The target is a tetratricopeptide repeat protein from Akkermansia sp. NBRC 115031, possibly a single domain of it: RAATLGDPEAQFEIANTFQSIGDRKSAVTWLMKAAEQGFTRAQVNLGYCYETGDGVAKDLDKSAEWYNKAANLGNGEAKYLLDKLKERQR

The starting binder is a 115-residue nanobody, numbered sequentially along its chain: EVQLVESGGGLVQTGDSLRLSCAASGSKYRIISMAWFRQAPGKQRELVARVYENYPPDYADFAKVRFTISRDTAKQTVYLQMSSLRPEDTAVYYCAVFAIWYDYWGQGTQVTVSS

A model of the two together, with the target as the first chain:
């Protein structure tokens, strides 16, 4: 599979597949692989997993870190989500 | 499954206005943003505008003055009000929904602006 070849888009699609069948921990594992390679959609989804505790323990600091990484790479959805997260923490 | 129903396209004259709409249904994931893209023949698909919830929308430079994006959150519907249309606005306009986990695209609606 392309994911075993290190392709971040394929890793993200594998994560989506695990999410669709309810295997949230496996979904996060594959999201991390893609996110570490700078795939901003995976970074957004990983940030959301930390924000809500989906497949990992809830951790708002890690959520903000991943949203910020995606925002710095130009992802507008991540910037929106980061700003909304900061509004809730005030 | 998310379904996107686009409407409002058609043939108009230079200077006319059109209002595009797109209703989204069936998403089980949080919707982050809704957007309009366009693609003219032989060109790459390009962002026109994107809207969030309680947050400033994004506009492409060509759209800032003449187009307005808005969202009805209760109906999960996005609108694009286009004014002062020009022949170069001729394109297929696509509705897109960007959710956590999945992006969804409509089939497109043709906008044709004649001289």
């Amino acid at each position: 599979r392309a994911a075993t070849l290190g392709d971040p888009e394929a890793q993200f699609e594998i994560a989506n597949t695990f999410q669709s069948i309810g295997d949230r921990k496996s979904a996060v594992t594959w999201l991390m692989k893609a996110a570490e390679q700078g795939f901003t959609r995976a970074q957004v989804n990983l940030g959301y997993c930390y924000e809500t505790g989906d497949g990992v323990a809830k951790d708002l600091d890690k959520s903000a870190e991943w949203y910020n990484k995606a925002a710095n790479l130009g992802n507008g959805e991540a910037k929106y989500l980061l700003d909304k997260l900061k509004e809730r923490q005030r | 499954e998310v379904q996107l129903v686009e409407s409002g396209g058609g043939l108009v004259q230079t200077g006319d206005s059109l209002r595009l709409s797109c209703a989204a249904s069936g998403s089980k994931y949080r919707i982050i943003s809704m957007a309009w893209f366009r693609q003219a023949p032989g060109k790459q698909r390009e962002l026109v505008a994107r809207v969030y919830e309680n947050y400033p929308p994004d506009y492409a430079d060509f759209a800032k003055v003449r187009f307005t994006i808005s969202r009805d959150t209760a109906k999960q519907t996005v609108y694009l009000q286009m004014s002062s249309l020009r022949p170069e606005d001729t394109a297929v306009y696509y509705c897109a929904v960007f959710a956590i986990w999945y992006d969804y695209w409509g089939q497109g609606t043709q906008v044709t602006v004649s001289s």

The site is a helical surface. At one end, the binder's CDR3 lies against target A15, N16, Q19, L31, R41, N45 and Y48. At the other, CDR1 and CDR2 meet target G76, E77, Y80, L81, D83 and K84. Nothing here is measured in a laboratory: structures and outcomes alike are computed. Each step is compared with the baseline, the best design so far.

With Y29->T/W101->Q installed, the binder is predicted to prove about equivalent, and the baseline stays. In CDR3, W101 spreads across target A15, N16, Q19, L31 and N45, whereas glutamine packs only against Q19, hydrogen bonding to it and, through its backbone, to target R41. In CDR1, Y29 only grazes target Q19, and threonine makes no lasting contact. The new polar bonds may offset the lost ring.

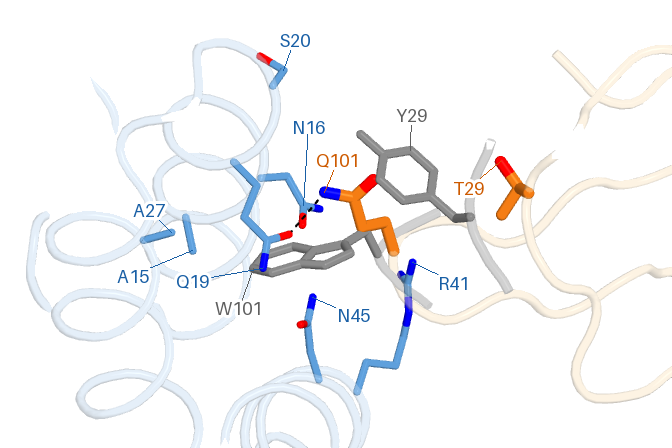
W101->Q and Y29->T near target N16, Q19, R41 and N45, with old side chains gray, new ones orange and target residues blue. Only one of the repeated predictions is pictured each time, with dashes for its possible hydrogen bonds; the discussion ignores those that don't recur across predictions.

With N54->F/Y55->I, the binder is expected to bind much less avidly. In the baseline's CDR2, the backbone of N54 hydrogen bonds to target K84, while Y55 rests on target Y80 and D83 and hydrogen bonds to the latter. Both replacements are nonpolar, and the variant cannot be placed reliably on the target, so neither can be singled out.

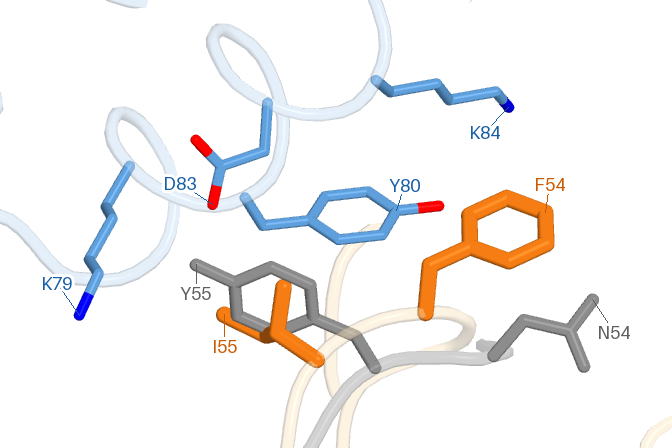
Y55->I and N54->F beside target Y80, D83 and K84.

Predicted binding with I100->L improves, and this variant becomes the baseline. Both isomers pack against target Y48 from CDR3, but leucine branches farther from the backbone, which may let the loop settle more comfortably. Elsewhere, binder Y29 now packs and hydrogen bonds with target Q19, and binder S33 gains packing on target E77 as binder Y52 loses it.

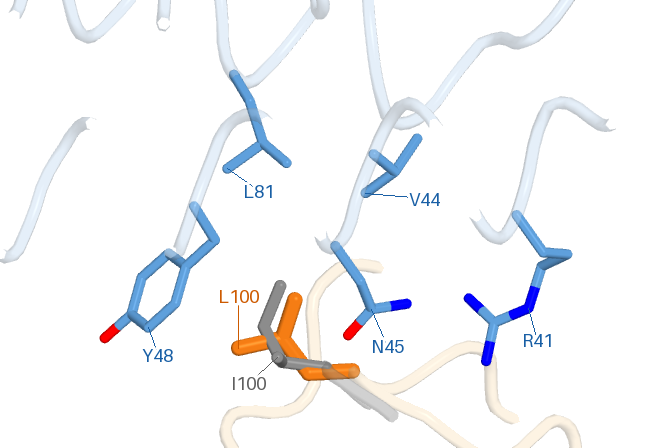
I100->L among target V44, N45 and Y48.

With Y55->M/L100->I installed, the binder is modelled as far inferior. Methionine still touches target Y80 but gives up the tyrosine's contacts with target D83 and K84, including the hydrogen bond to D83. The second swap undoes the preceding gain, and binder Y29 leaves target Q19. Both swaps probably contribute.

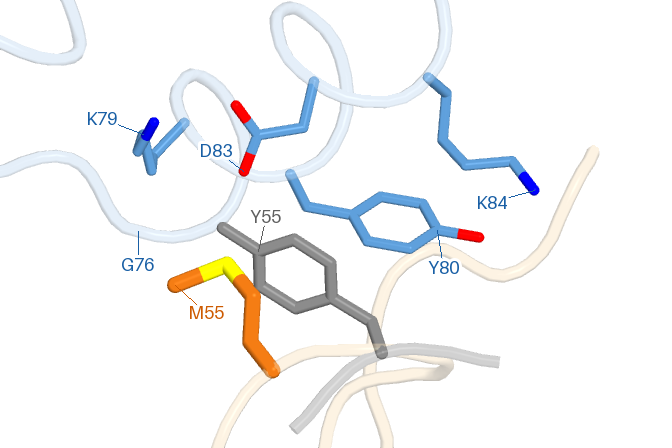
Y55->M near target Y80, D83 and K84.

With N54->Q, the binder may well bind less avidly, according to the prediction. The backbone hydrogen bond to target K84 survives, yet binder Y29 loses target Q19 and binder S33 no longer packs on target E77. The longer side chain may shift the whole binder a little, although the local contacts offer no explanation.

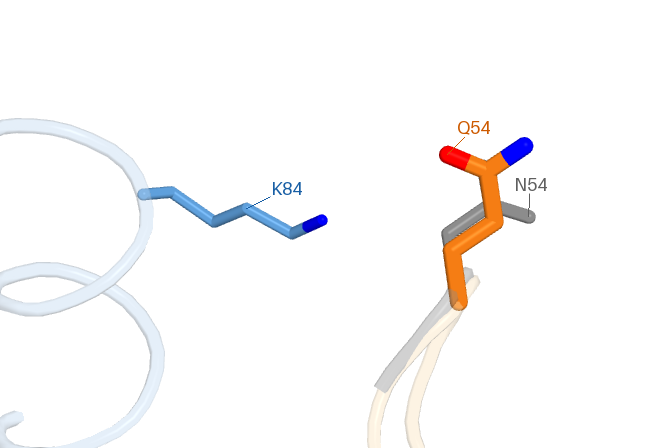
N54->Q beside target K84.

Computed binding with R50->K/A99->E worsens sharply, and no dependable pose emerges. In the baseline, R50 of CDR2 forms a salt bridge with target E77, and the backbone of A99 in CDR3 hydrogen bonds to target R41. Lysine preserves the positive charge, whereas glutamate puts bulk and charge where there was only a methyl group. The latter is the more drastic change, but this step cannot separate them.

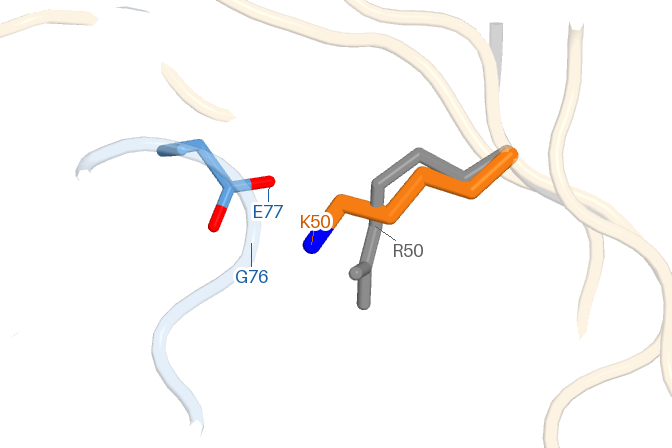
R50->K near target G76 and E77, with the variant laid onto the earlier design's pose.

With R30->V/L100->G installed, the binder is predicted to prove much poorer, again without a credible pose. R30 in CDR1 only brushes target Y48, Y80 and L81, while L100 packs on Y48. Glycine removes that side chain and loosens the backbone, a plausible cause, though valine may share the blame.

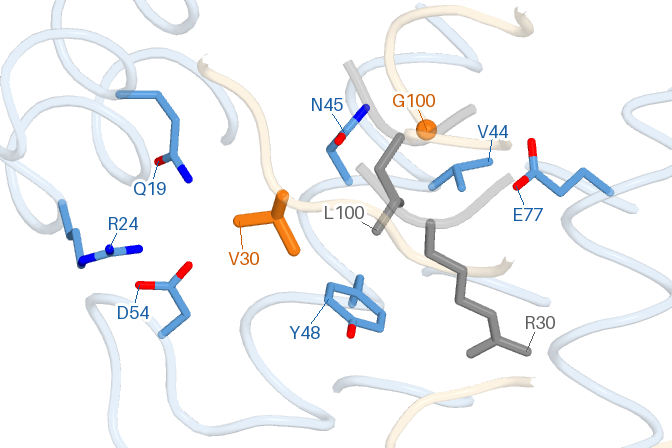
L100->G and R30->V with target V44, N45, Y48 and E77.

With L100->V, the binder is expected to hold the target less avidly. Valine still reaches target Y48, but binder W101 loses its packing on target F12, and binder Y29 parts from target Q19. A shorter side chain, branched next to the backbone, apparently supports the surrounding contacts less well.

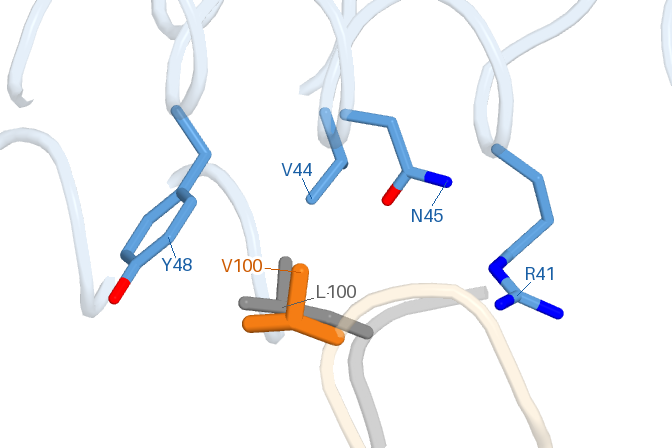
L100->V among target V44, N45 and Y48.

Modelled binding with L100->Y worsens. The ring touches target L81 as well as Y48, but binder W101 loses its packing on target F12 and its hydrogen bond to target N45, and binder S33 loses packing on target E77. The added bulk seems to come at the neighbouring tryptophan's expense.

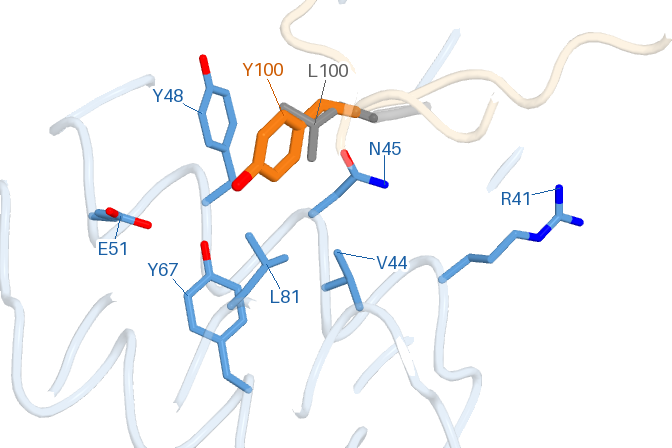
L100->Y with target N45, Y48 and L81.

With Y29->H/N54->G installed, the binder is computed to be far inferior. Neither new residue keeps a stable hold, so the Y29 contacts with target Q19 and the N54 backbone bond to target K84 both disappear. Histidine may be too short and glycine too flexible, in unknown proportions.

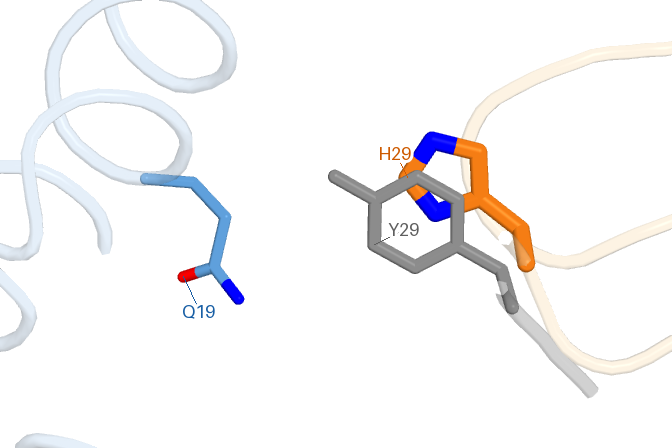
Y29->H beside target Q19.

With R30->Y/N54->D, the binder is predicted to bind more avidly, and both swaps enter the baseline. Where arginine made only glancing contact, Y30 packs against target Y48 and L81, a hydrophobic patch suited to an aromatic ring. D54 keeps the backbone bond to target K84 and brings a complementary charge nearby, although no salt bridge appears. Either swap could carry the gain.

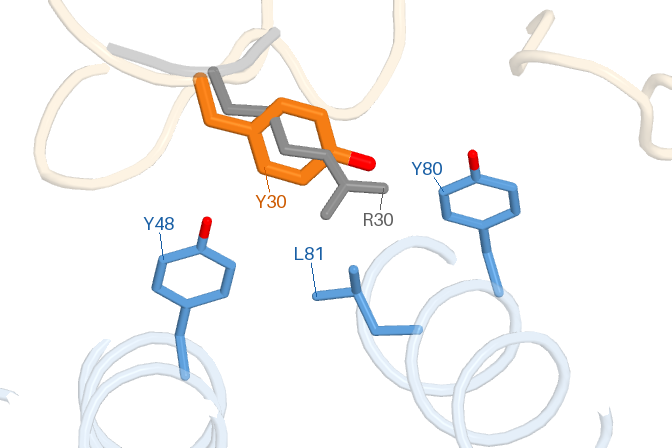
R30->Y against target Y48, Y80 and L81.

Expected binding with Y30->V/Y55->A worsens greatly. Valine scarcely reaches target Y48 and misses L81, while alanine retains target Y80 but loses D83. The rest of CDR2 also shifts: D54 gains a hydrogen bond to target Y80, but E53 loses its backbone bond there, and Y52 stops packing on target G76. Removing both rings probably leaves too little contact surface.

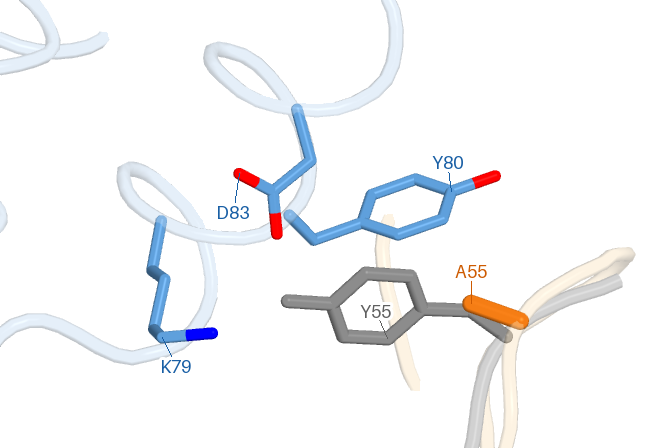
Y55->A near target Y80 and D83.

With Y30->M/Y55->S installed, the binder is predicted to prove inferior. Methionine only skims target Y48 and L81. Serine stays against target Y80, but its hydroxyl, on so short a side chain, does not replace the tyrosine's bond to target D83. Binder D54 trades its backbone bond to target K84 for a salt bridge and bonds to target Y80 in place of binder E53, which seems insufficient compensation.

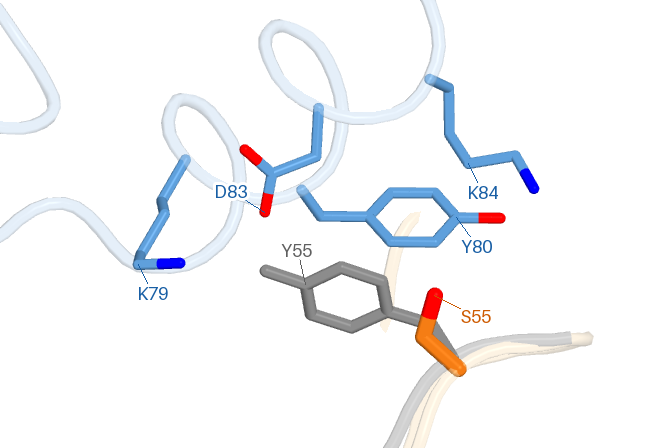
Y55->S near target Y80, D83 and K84.

With L100->I, the modelled binder may well bind less avidly. Isoleucine keeps target Y48 and adds packing and a backbone hydrogen bond to target N45, while binder Y30, R50 and Y52 also gain contacts. However, binder W101 loses its packing on target F12 and hydrogen bonds to target R41 and N45. As with valine and tyrosine, the cost may lie in unseating the tryptophan.

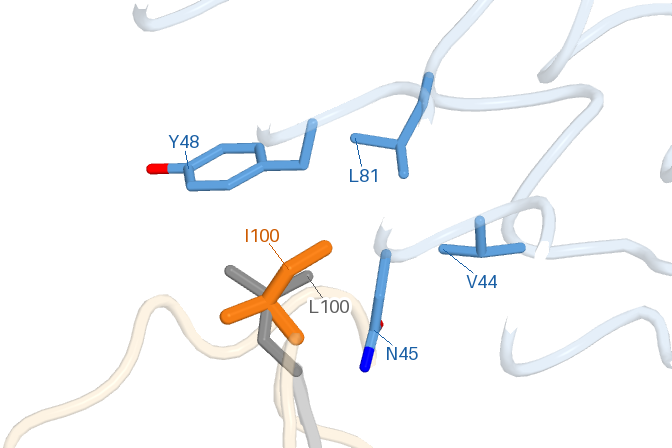
L100->I among target V44, N45, Y48 and L81.

Predicted binding with R50->K/D103->Q improves, and the pair is carried forward. K50 keeps the salt bridge to target E77 and also packs against it, while binder S33 loses its packing there. In CDR3, Q103 still lies against target R41 but forfeits the aspartate's salt bridge. These contacts do not clearly explain the gain. Since lysine is tolerated here, A99->E becomes the likelier cause of the earlier collapse, though the baselines differ.

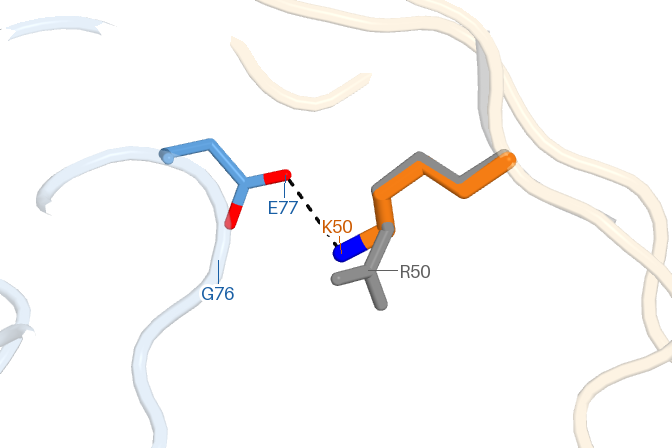
R50->K beside target G76 and E77.

With I32->V/Y55->L installed, the binder is expected to prove far inferior. In CDR1, valine preserves the isoleucine's packing on target E77, Y80 and L81, whereas leucine keeps target Y80 but loses D83. Binder D54 gains a salt bridge to target K84, but binder Y29 and E53 lose hydrogen bonds and K50 loses packing. The missing tyrosine is the stronger suspect, although it is not isolated.

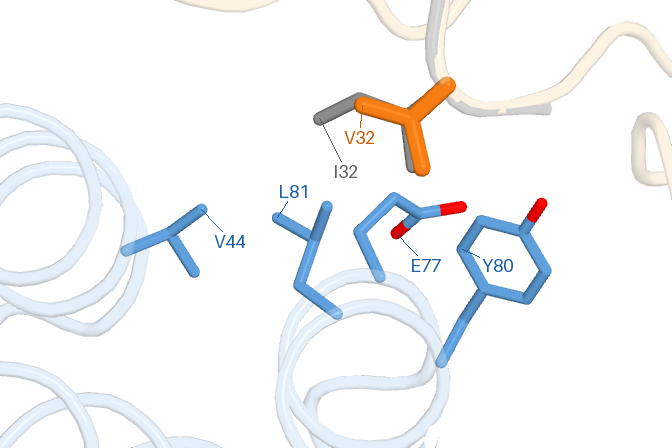
I32->V among target E77, Y80 and L81.

The best design carries R30->Y/R50->K/N54->D/I100->L/D103->Q and is predicted to bind far better than the start, with a confidently modelled interface: EVQLVESGGGLVQTGDSLRLSCAASGSKYYIISMAWFRQAPGKQRELVAKVYEDYPPDYADFAKVRFTISRDTAKQTVYLQMSSLRPEDTAVYYCAVFALWYQYWGQGTQVTVSS

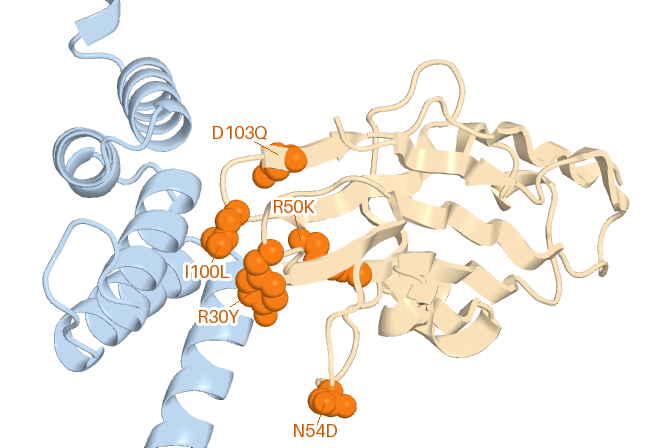
The final complex, with the target pale blue, the binder pale orange and side chains that differ from the start as orange spheres.

Against this target, the predictions favor hydrophobic packing on Y48, Y80 and L81, bordered by polar contacts. The clearest preference is for leucine at binder position 100, against target Y48, where isoleucine, valine and tyrosine each do worse. Beside it, binder W101 spans the target surface from F12 to N45, although a variant with glutamine there fared about as well early on. Tyrosine is favored at binder position 55, where it both packs on target Y80 and hydrogen bonds to target D83. Every variant lacking it does worse, though each carries a second swap.

With less certainty, the predictions also favor binder tyrosines at 29 and 30, facing target Q19 and Y48, an aliphatic residue at 32, a positive charge at 50 for target E77, and a short aspartate or asparagine at 54 near target K84. A salt bridge to target R41 appears dispensable. They argue against trimming the interface tyrosines, lengthening position 54, placing glycine at 54 or 100, and probably glutamate at 99. Above all, they caution against assuming that a new contact helps when it displaces those of its neighbours.